# A nanobody against an Acinetobacter DUF7352 domain-containing protein

The surface this nanobody covers on its target, a DUF7352 domain-containing protein from Acinetobacter, is made of strands and their adjoining loops. It mixes aromatic and aliphatic side chains with asparagines and glutamines that can both donate and accept hydrogen bonds.

Target sequence: MKVVHKFPVTQAWEQTFEVSEGAQVLDIELSDGQPCVWMLIDLNAPKVPLTIFATHTGQLLQHEHGIYIKTLHVFNNLGQNIVTHFFRKP

Starting nanobody: EVQLVESGGGLVRAGGSLRLSCAASLRTYTFSSYASGWFRQDPGKEREFVAAINPNGGNPSYPDSVKGRFTISKDNARNAVYLQMNNLKPEDTAVYYCAVDPFFFRTGPNKLYWGQGTQVTVSS

In silico complex, binder last:
């Protein structure tokens, strides 16, 4: 049995979710001003870690970041518009 | 967590210049992951925004009160942010605080990491 779940993306540059094995990241988008990730999950599959990274244009990548998901324009605590790129760890 | 130490403050005559420095000590990510800014505070008032710069060192922003006179810059290799202050006026007298934003977006109450401040005094 599969369902689409929405998870809030926290302020952290790296996050790990406990989700079903084989979960698919569908999109990252703003929902009521907050970045959120939607995943297709299997309710009967065992839970495994899934890690998402955020980075910005021009930042050196210090390790393999896996699969590109989405680029968002978000405002930080200084009020600046930050272009943020999200990746899924393989 | 981030530790910030400002330096370069002092006494200067109106029309003069100062360059403030902020040295950052970081535990988790490199300094290039953090947006940076400068604020200033008069006694008894809330901190006033002075300058901000994107994590990569681009897209500086300033309020009209300092635009054209102040320049923020960032050196990610040295974990430092700077404020060049030119054509200083007595109303620029304040304690100047370095600030960094360890997060990529705003989700609630504004949370910045702050330095301890450096005094700038501009005499007539």
């Amino acid at each position: 049995m599969k369902v689409v779940h929405k998870f809030p993306v926290t302020q952290a540059w790296e996050q790990t979710f406990e989700v079903s094995e084989g979960a698919q990241v569908l999109d990252i988008e703003l929902s009521d001003g907050q970045p959120c990730v939607w995943m297709l999950i299997d309710l009967n599959a065992p839970k495994v870690p899934l890690t998402i990274f955020a980075t910005h244009t021009g930042q050196l990548l210090q390790h393999e970041h896996g699969i590109y998901i989405k680029t968002l324009h978000v405002f930080n605590n200084l009020g600046q518009n930050i272009v943020t790129h999200f990746f899924r760890k393989p | 967590e981030v530790q910030l130490v400002e330096s370069g403050g002092g006494l200067v005559r109106a029309g003069g210049s100062l360059r403030l420095s902020c040295a950052a000590s970081l535990r988790t990510y490199t300094f290039s992951s953090y947006a940076s800014g400068w604020f200033r505070q008069d006694p008894g008032k809330e901190r006033e925004f002075v300058a901000a710069i994107n994590p990569n060192g681009g897209n500086p922003s300033y309020p009209d009160s300092v635009k054209g006179r102040f320049t923020i810059s960032k050196d990610n290799a040295r974990n430092a942010v700077y404020l060049q202050m030119n054509n200083l006026k007595p109303e620029d007298t304040a304690v100047y605080y370095c600030a960094v934003d360890p997060f990529f977006f705003r989700t609630g109450p504004n949370k910045l990491y702050w330095g301890q401040g450096t005094q700038v005094t501009v005499s007539s």

All structures and binding effects described here are computed, and none has been measured. Residues are numbered sequentially along each chain, without an antibody numbering scheme. Each design makes one edit to the template, meaning the best nanobody so far, and is compared with it.

## Around target Leu78

Gly37Met, in CDR1, is strongly disfavored by the calculation. Binder Gly37 only grazes target Leu78, and with methionine the complex cannot be modelled reliably. There may be no room for a long side chain here.

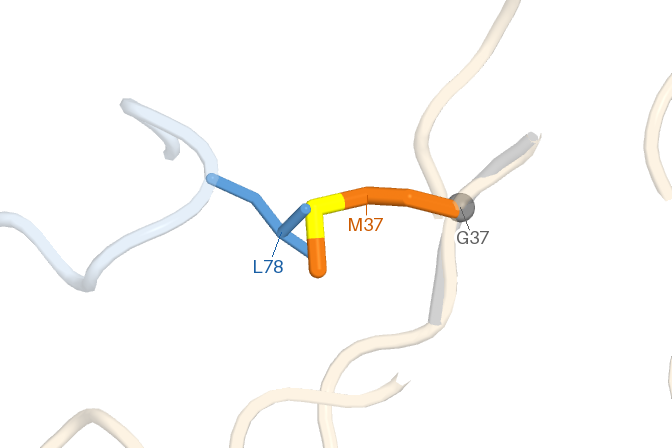
Gly37Met beside target Leu78, with the old side chain in gray, the new one in orange and the target in blue. Only one of the repeated predictions is pictured each time, with dashes for its possible hydrogen bonds; a bond that most other predictions lack is treated as absent in the text.

Leu112Ser, in CDR3, decreases predicted affinity. The leucine rests against target Asn77 and Leu78, whereas the serine design has no dependable pose. A small polar group probably cannot replace the leucine's nonpolar cover for this loop.

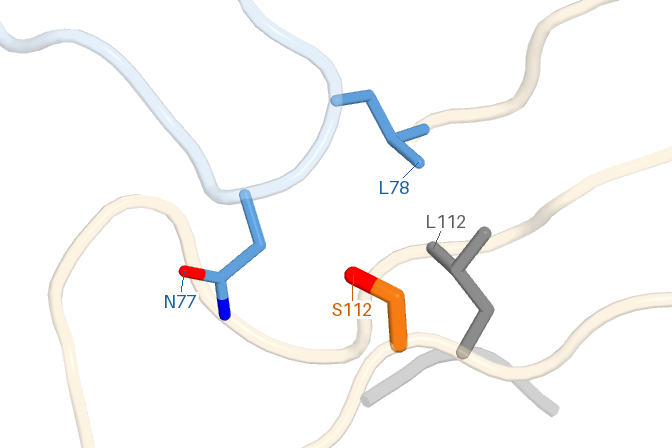
Leu112Ser with target Asn77 and Leu78.

With Ala35Leu in CDR1, predicted affinity decreases sharply. The alanine makes slight contact with target Asn76, Leu78 and Gln80. That could suggest space to fill, but the leucine design finds no convincing placement, so crowding seems more likely.

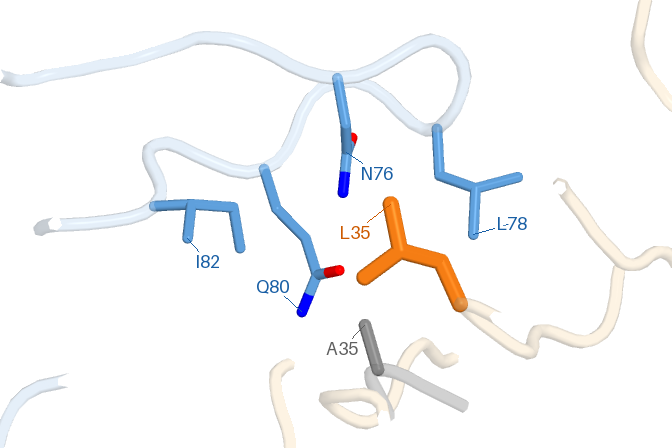
Ala35Leu among target Asn76, Leu78, Gln80 and Ile82.

## The patch at target Pro35

Phe105Trp, in CDR3, is strongly favored, and this design becomes the template. Phenylalanine lies against target Val9, Thr10, Gln11, Pro35 and Val74, while tryptophan settles on Ala12 and Pro35. Binder Asp101 gains packing and a hydrogen bond with target Asn76, and binder Asn59 gains a backbone hydrogen bond to target Gln80. In exchange, binder Ser32, Ala52 and Phe103 lose interactions with target His56, Leu78 and Gln11, respectively. The larger ring may help by reseating the nanobody as much as through its own packing.

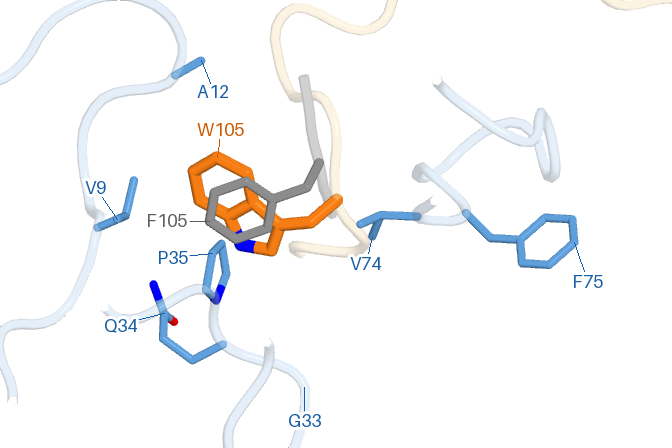
Phe105Trp with surrounding target residues, including Val9, Ala12, Pro35 and Val74.

## Target Phe75 to Ile82, and nearby His56

Asp101Gly, in CDR3, brings a large decrease in predicted affinity. The aspartate hydrogen-bonds to target Asn76 and Asn77, including the Asn77 backbone, and fits against both residues and Leu78. Glycine has no side chain to do this, and no reliable pose emerges.

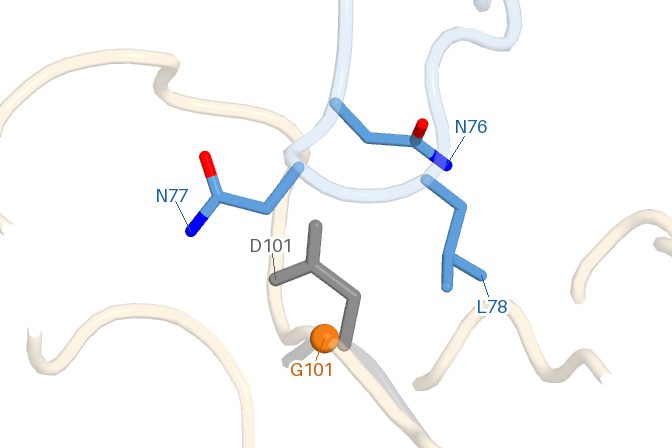
Asp101Gly facing target Asn76, Asn77 and Leu78.

The calculation strongly disfavors Pro55Gly in CDR2. The proline ring sits on target His56 and Ile82, while glycine holds no lasting contact. Binder Ala52 and Trp105 pick up some packing, but Asp101 lets go of target Asn76. Proline plausibly supplies both a nonpolar surface and a stiffer loop.

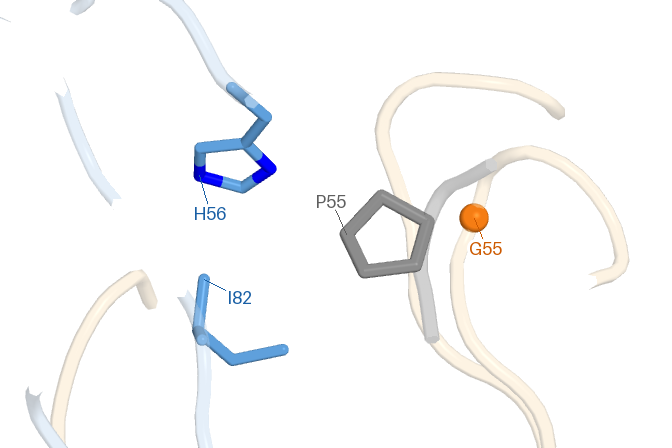
Pro55Gly next to target His56 and Ile82.

Arg106Leu, in CDR3, lowers predicted affinity greatly. Binder Arg106 pairs backbone to backbone with target Phe75 and leans on Phe75 and Asn76. Leucine could in principle keep the backbone bond, yet its design cannot be placed with confidence. The long, charged side chain may help hold that pairing in position.

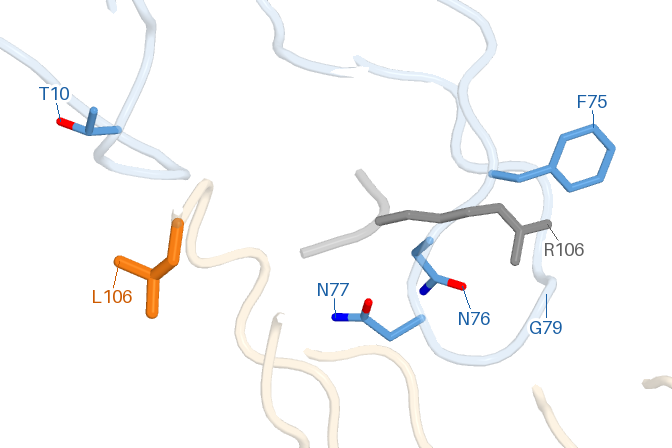
Arg106Leu near target Thr10, Phe75, Asn76, Asn77 and Gly79.

Asp101Asn is heavily disfavored by the calculation. The aspartate's network with target Asn76 and Asn77 gives way to an uncertain pose. Asparagine is similar in size, but it is neutral and trades an acceptor oxygen for a donor group. Together with the glycine result, this suggests that the carboxylate itself matters.

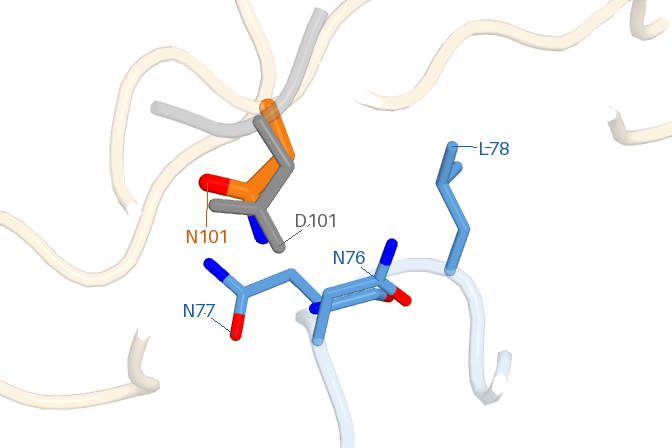
Asp101Asn with target Asn76, Asn77 and Leu78.

Asn59Leu, in CDR2, leaves predicted affinity essentially unchanged and is not carried forward. A backbone hydrogen bond to target Gln80 fades to a glancing contact, so that bond appears dispensable in this template.

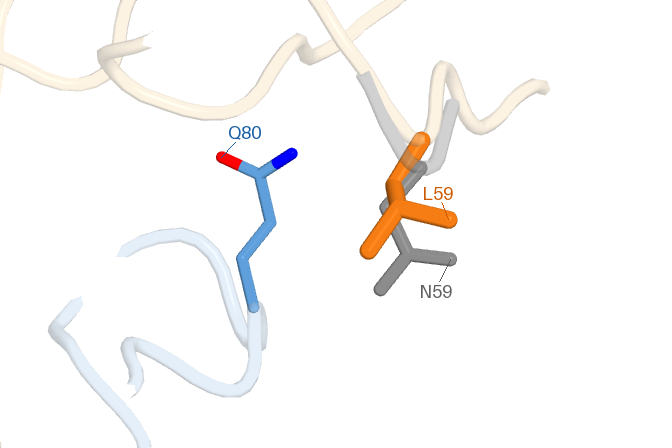
Asn59Leu beside target Gln80.

## Target Gln59, Gln80 and Trp13

Ser32Asp, in CDR1, increases predicted affinity and joins Phe105Trp in the template. Serine only brushes target His56 and Gln59, whereas aspartate packs against Gln59 and hydrogen-bonds to it. Binder Asn54 also gains a backbone hydrogen bond to target Gln80. A carboxylate is a natural partner for a glutamine amide, which may account for part of the gain.

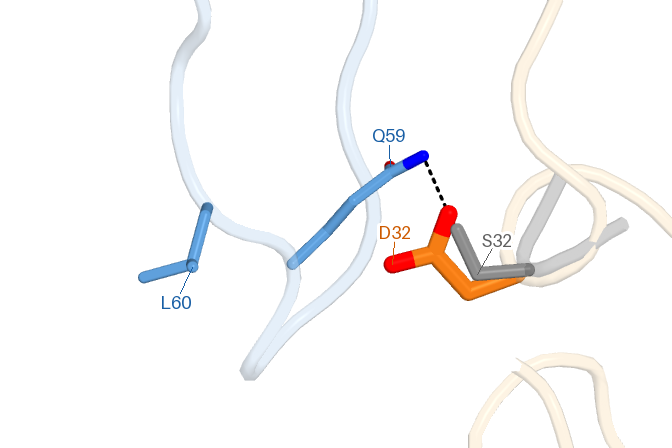
Ser32Asp with target Gln59 and Leu60.

Asn59Leu, now made on the Ser32Asp/Phe105Trp template, is strongly disfavored. The local change is as before, with the bond to target Gln80 reduced to a light touch. This time, backbone hydrogen bonds from binder Asn54 to target Gln80 and from binder Gly108 to target Asn77 also disappear. These wider losses may explain why an edit that is neutral in one template is costly in another.

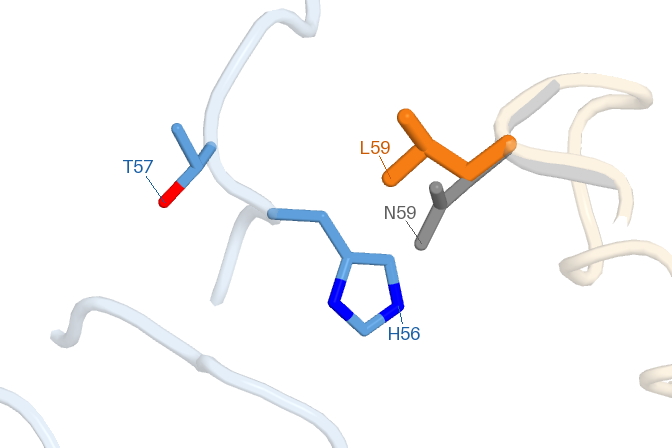
Asn59Leu, drawn with target His56 and Thr57.

Ser33Pro, in CDR1, causes a steep decrease in predicted affinity. Both residues contact target Trp13, but only serine makes a backbone hydrogen bond to target His56 and a further bond to Gln59. Binder Asp32 also loses target Gln59, and binder Tyr29 loses target Trp13, despite new contacts elsewhere. Proline lacks both a hydroxyl and a backbone NH, and its ring may distort the loop.

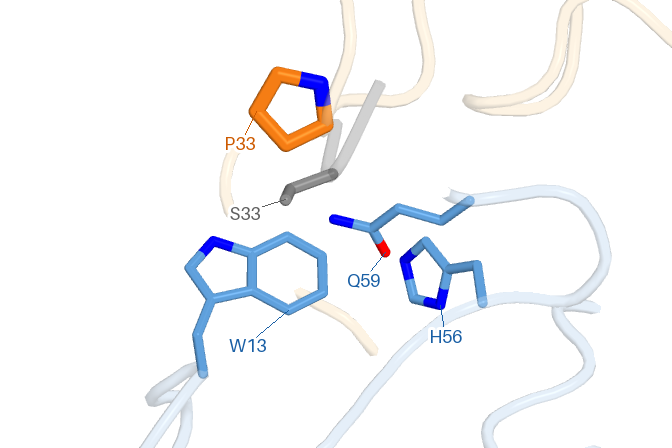
Ser33Pro among target Trp13, His56 and Gln59.

Asp32Phe is disfavored by a wide margin in the calculation. Phenylalanine still lies against target Gln59 but makes no hydrogen bond to it. Binder Ser33 loses its bonds to target His56 and Gln59, and binder Asn54 its bond to target Gln80. New CDR3 contacts with target Gln11 apparently do not compensate.

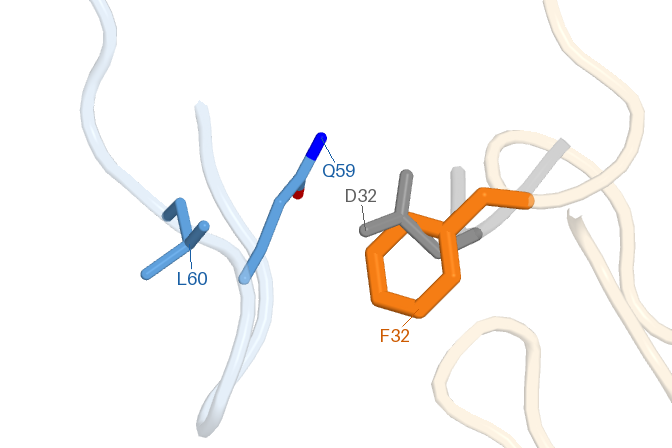
Asp32Phe beside target Gln59 and Leu60.

## The patch at target Trp13 and Phe86

With Phe104Asp in CDR3, predicted affinity falls far below the template's. The phenyl ring nestles among target Ala12, Trp13, Pro35, Ile82, Thr84 and Phe86, while aspartate merely skims Thr10. Binder Phe103 and Trp105 find new contacts, but binder Ser33, Asn54 and Asn59 lose backbone hydrogen bonds. This largely nonpolar site probably needs filling and is a poor place to bury a charge.

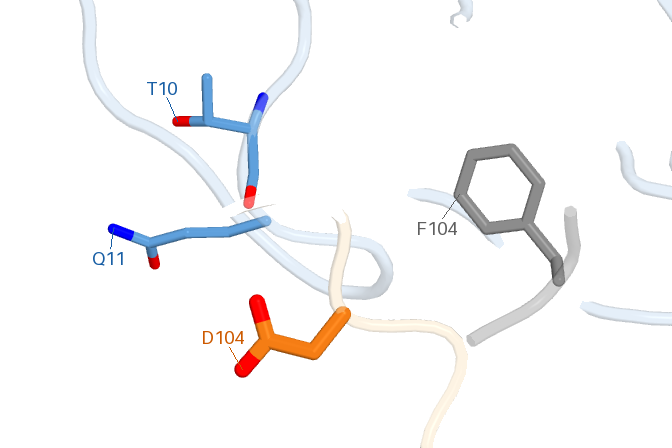
Phe104Asp with target Thr10 and Gln11.

## The loop at target Gln59

The calculation is about neutral on Asp32Glu, and the template keeps aspartate. Glutamate retains the packing against target Gln59 without the hydrogen bond. Acidic character may therefore count for more here than that particular bond.

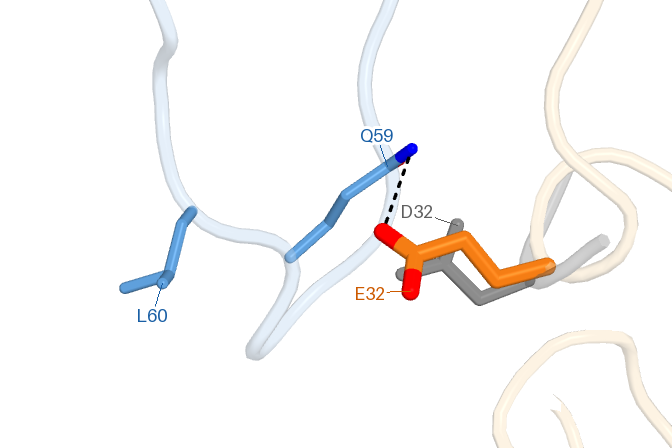
Asp32Glu next to target Gln59 and Leu60.

Asp32Leu decreases predicted affinity greatly. Leucine exchanges the contacts with target Gln59 for a backbone hydrogen bond to target His56. Some packing is gained elsewhere, but binder Tyr29 leaves target Trp13, and binder Ser33 and Asn54 lose backbone bonds. As with phenylalanine, a bulky nonpolar group here seems to unsettle other polar contacts.

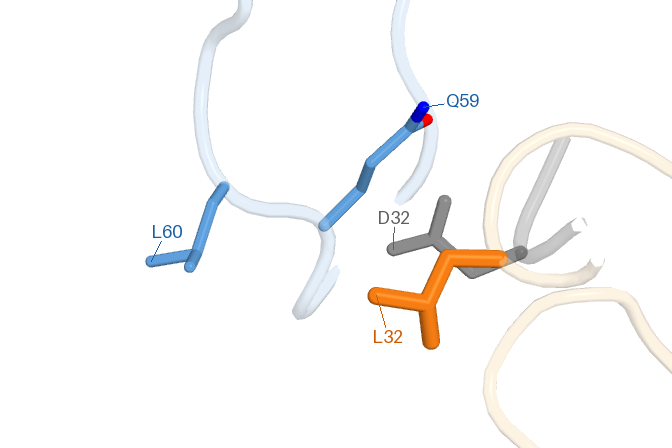
Asp32Leu with target Gln59 and Leu60.

## The whole interface

The best design is Ser32Asp/Phe105Trp. The calculation strongly favors it over the starting nanobody, although confidence in its modelled interface is only moderate.

Final sequence: EVQLVESGGGLVRAGGSLRLSCAASLRTYTFDSYASGWFRQDPGKEREFVAAINPNGGNPSYPDSVKGRFTISKDNARNAVYLQMNNLKPEDTAVYYCAVDPFFWRTGPNKLYWGQGTQVTVSS

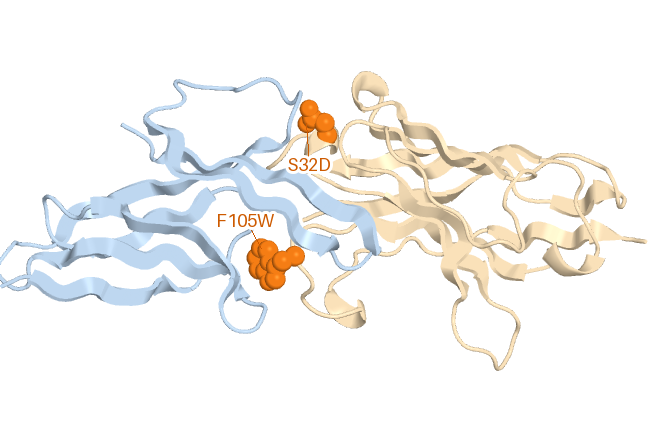
The final complex, with the target in pale blue, the nanobody in pale orange and the Ser32Asp/Phe105Trp side chains as orange spheres.

The predictions favor a binder whose CDR3 brings aromatic rings to the target's nonpolar surface: Phe104 against target Trp13, Ile82 and Phe86, and tryptophan in preference to phenylalanine at 105, against target Ala12 and Pro35. Along target Phe75 to Leu78, they favor aspartate at binder position 101, arginine at 106 and leucine at 112. Near target Gln59 and His56, they favor an acidic side chain at binder position 32, a hydrogen-bonding serine at 33 and proline at 55. Binder Asn59, facing target Gln80, is preferred to leucine once Asp32 is present.

On the same predictions, the changes to avoid in the binder are added bulk at 35 and 37, large nonpolar groups at 32, proline at 33, aspartate at 104, trimmed side chains at 55 and 112, and loss of the carboxylate at 101, even to its closely related amide.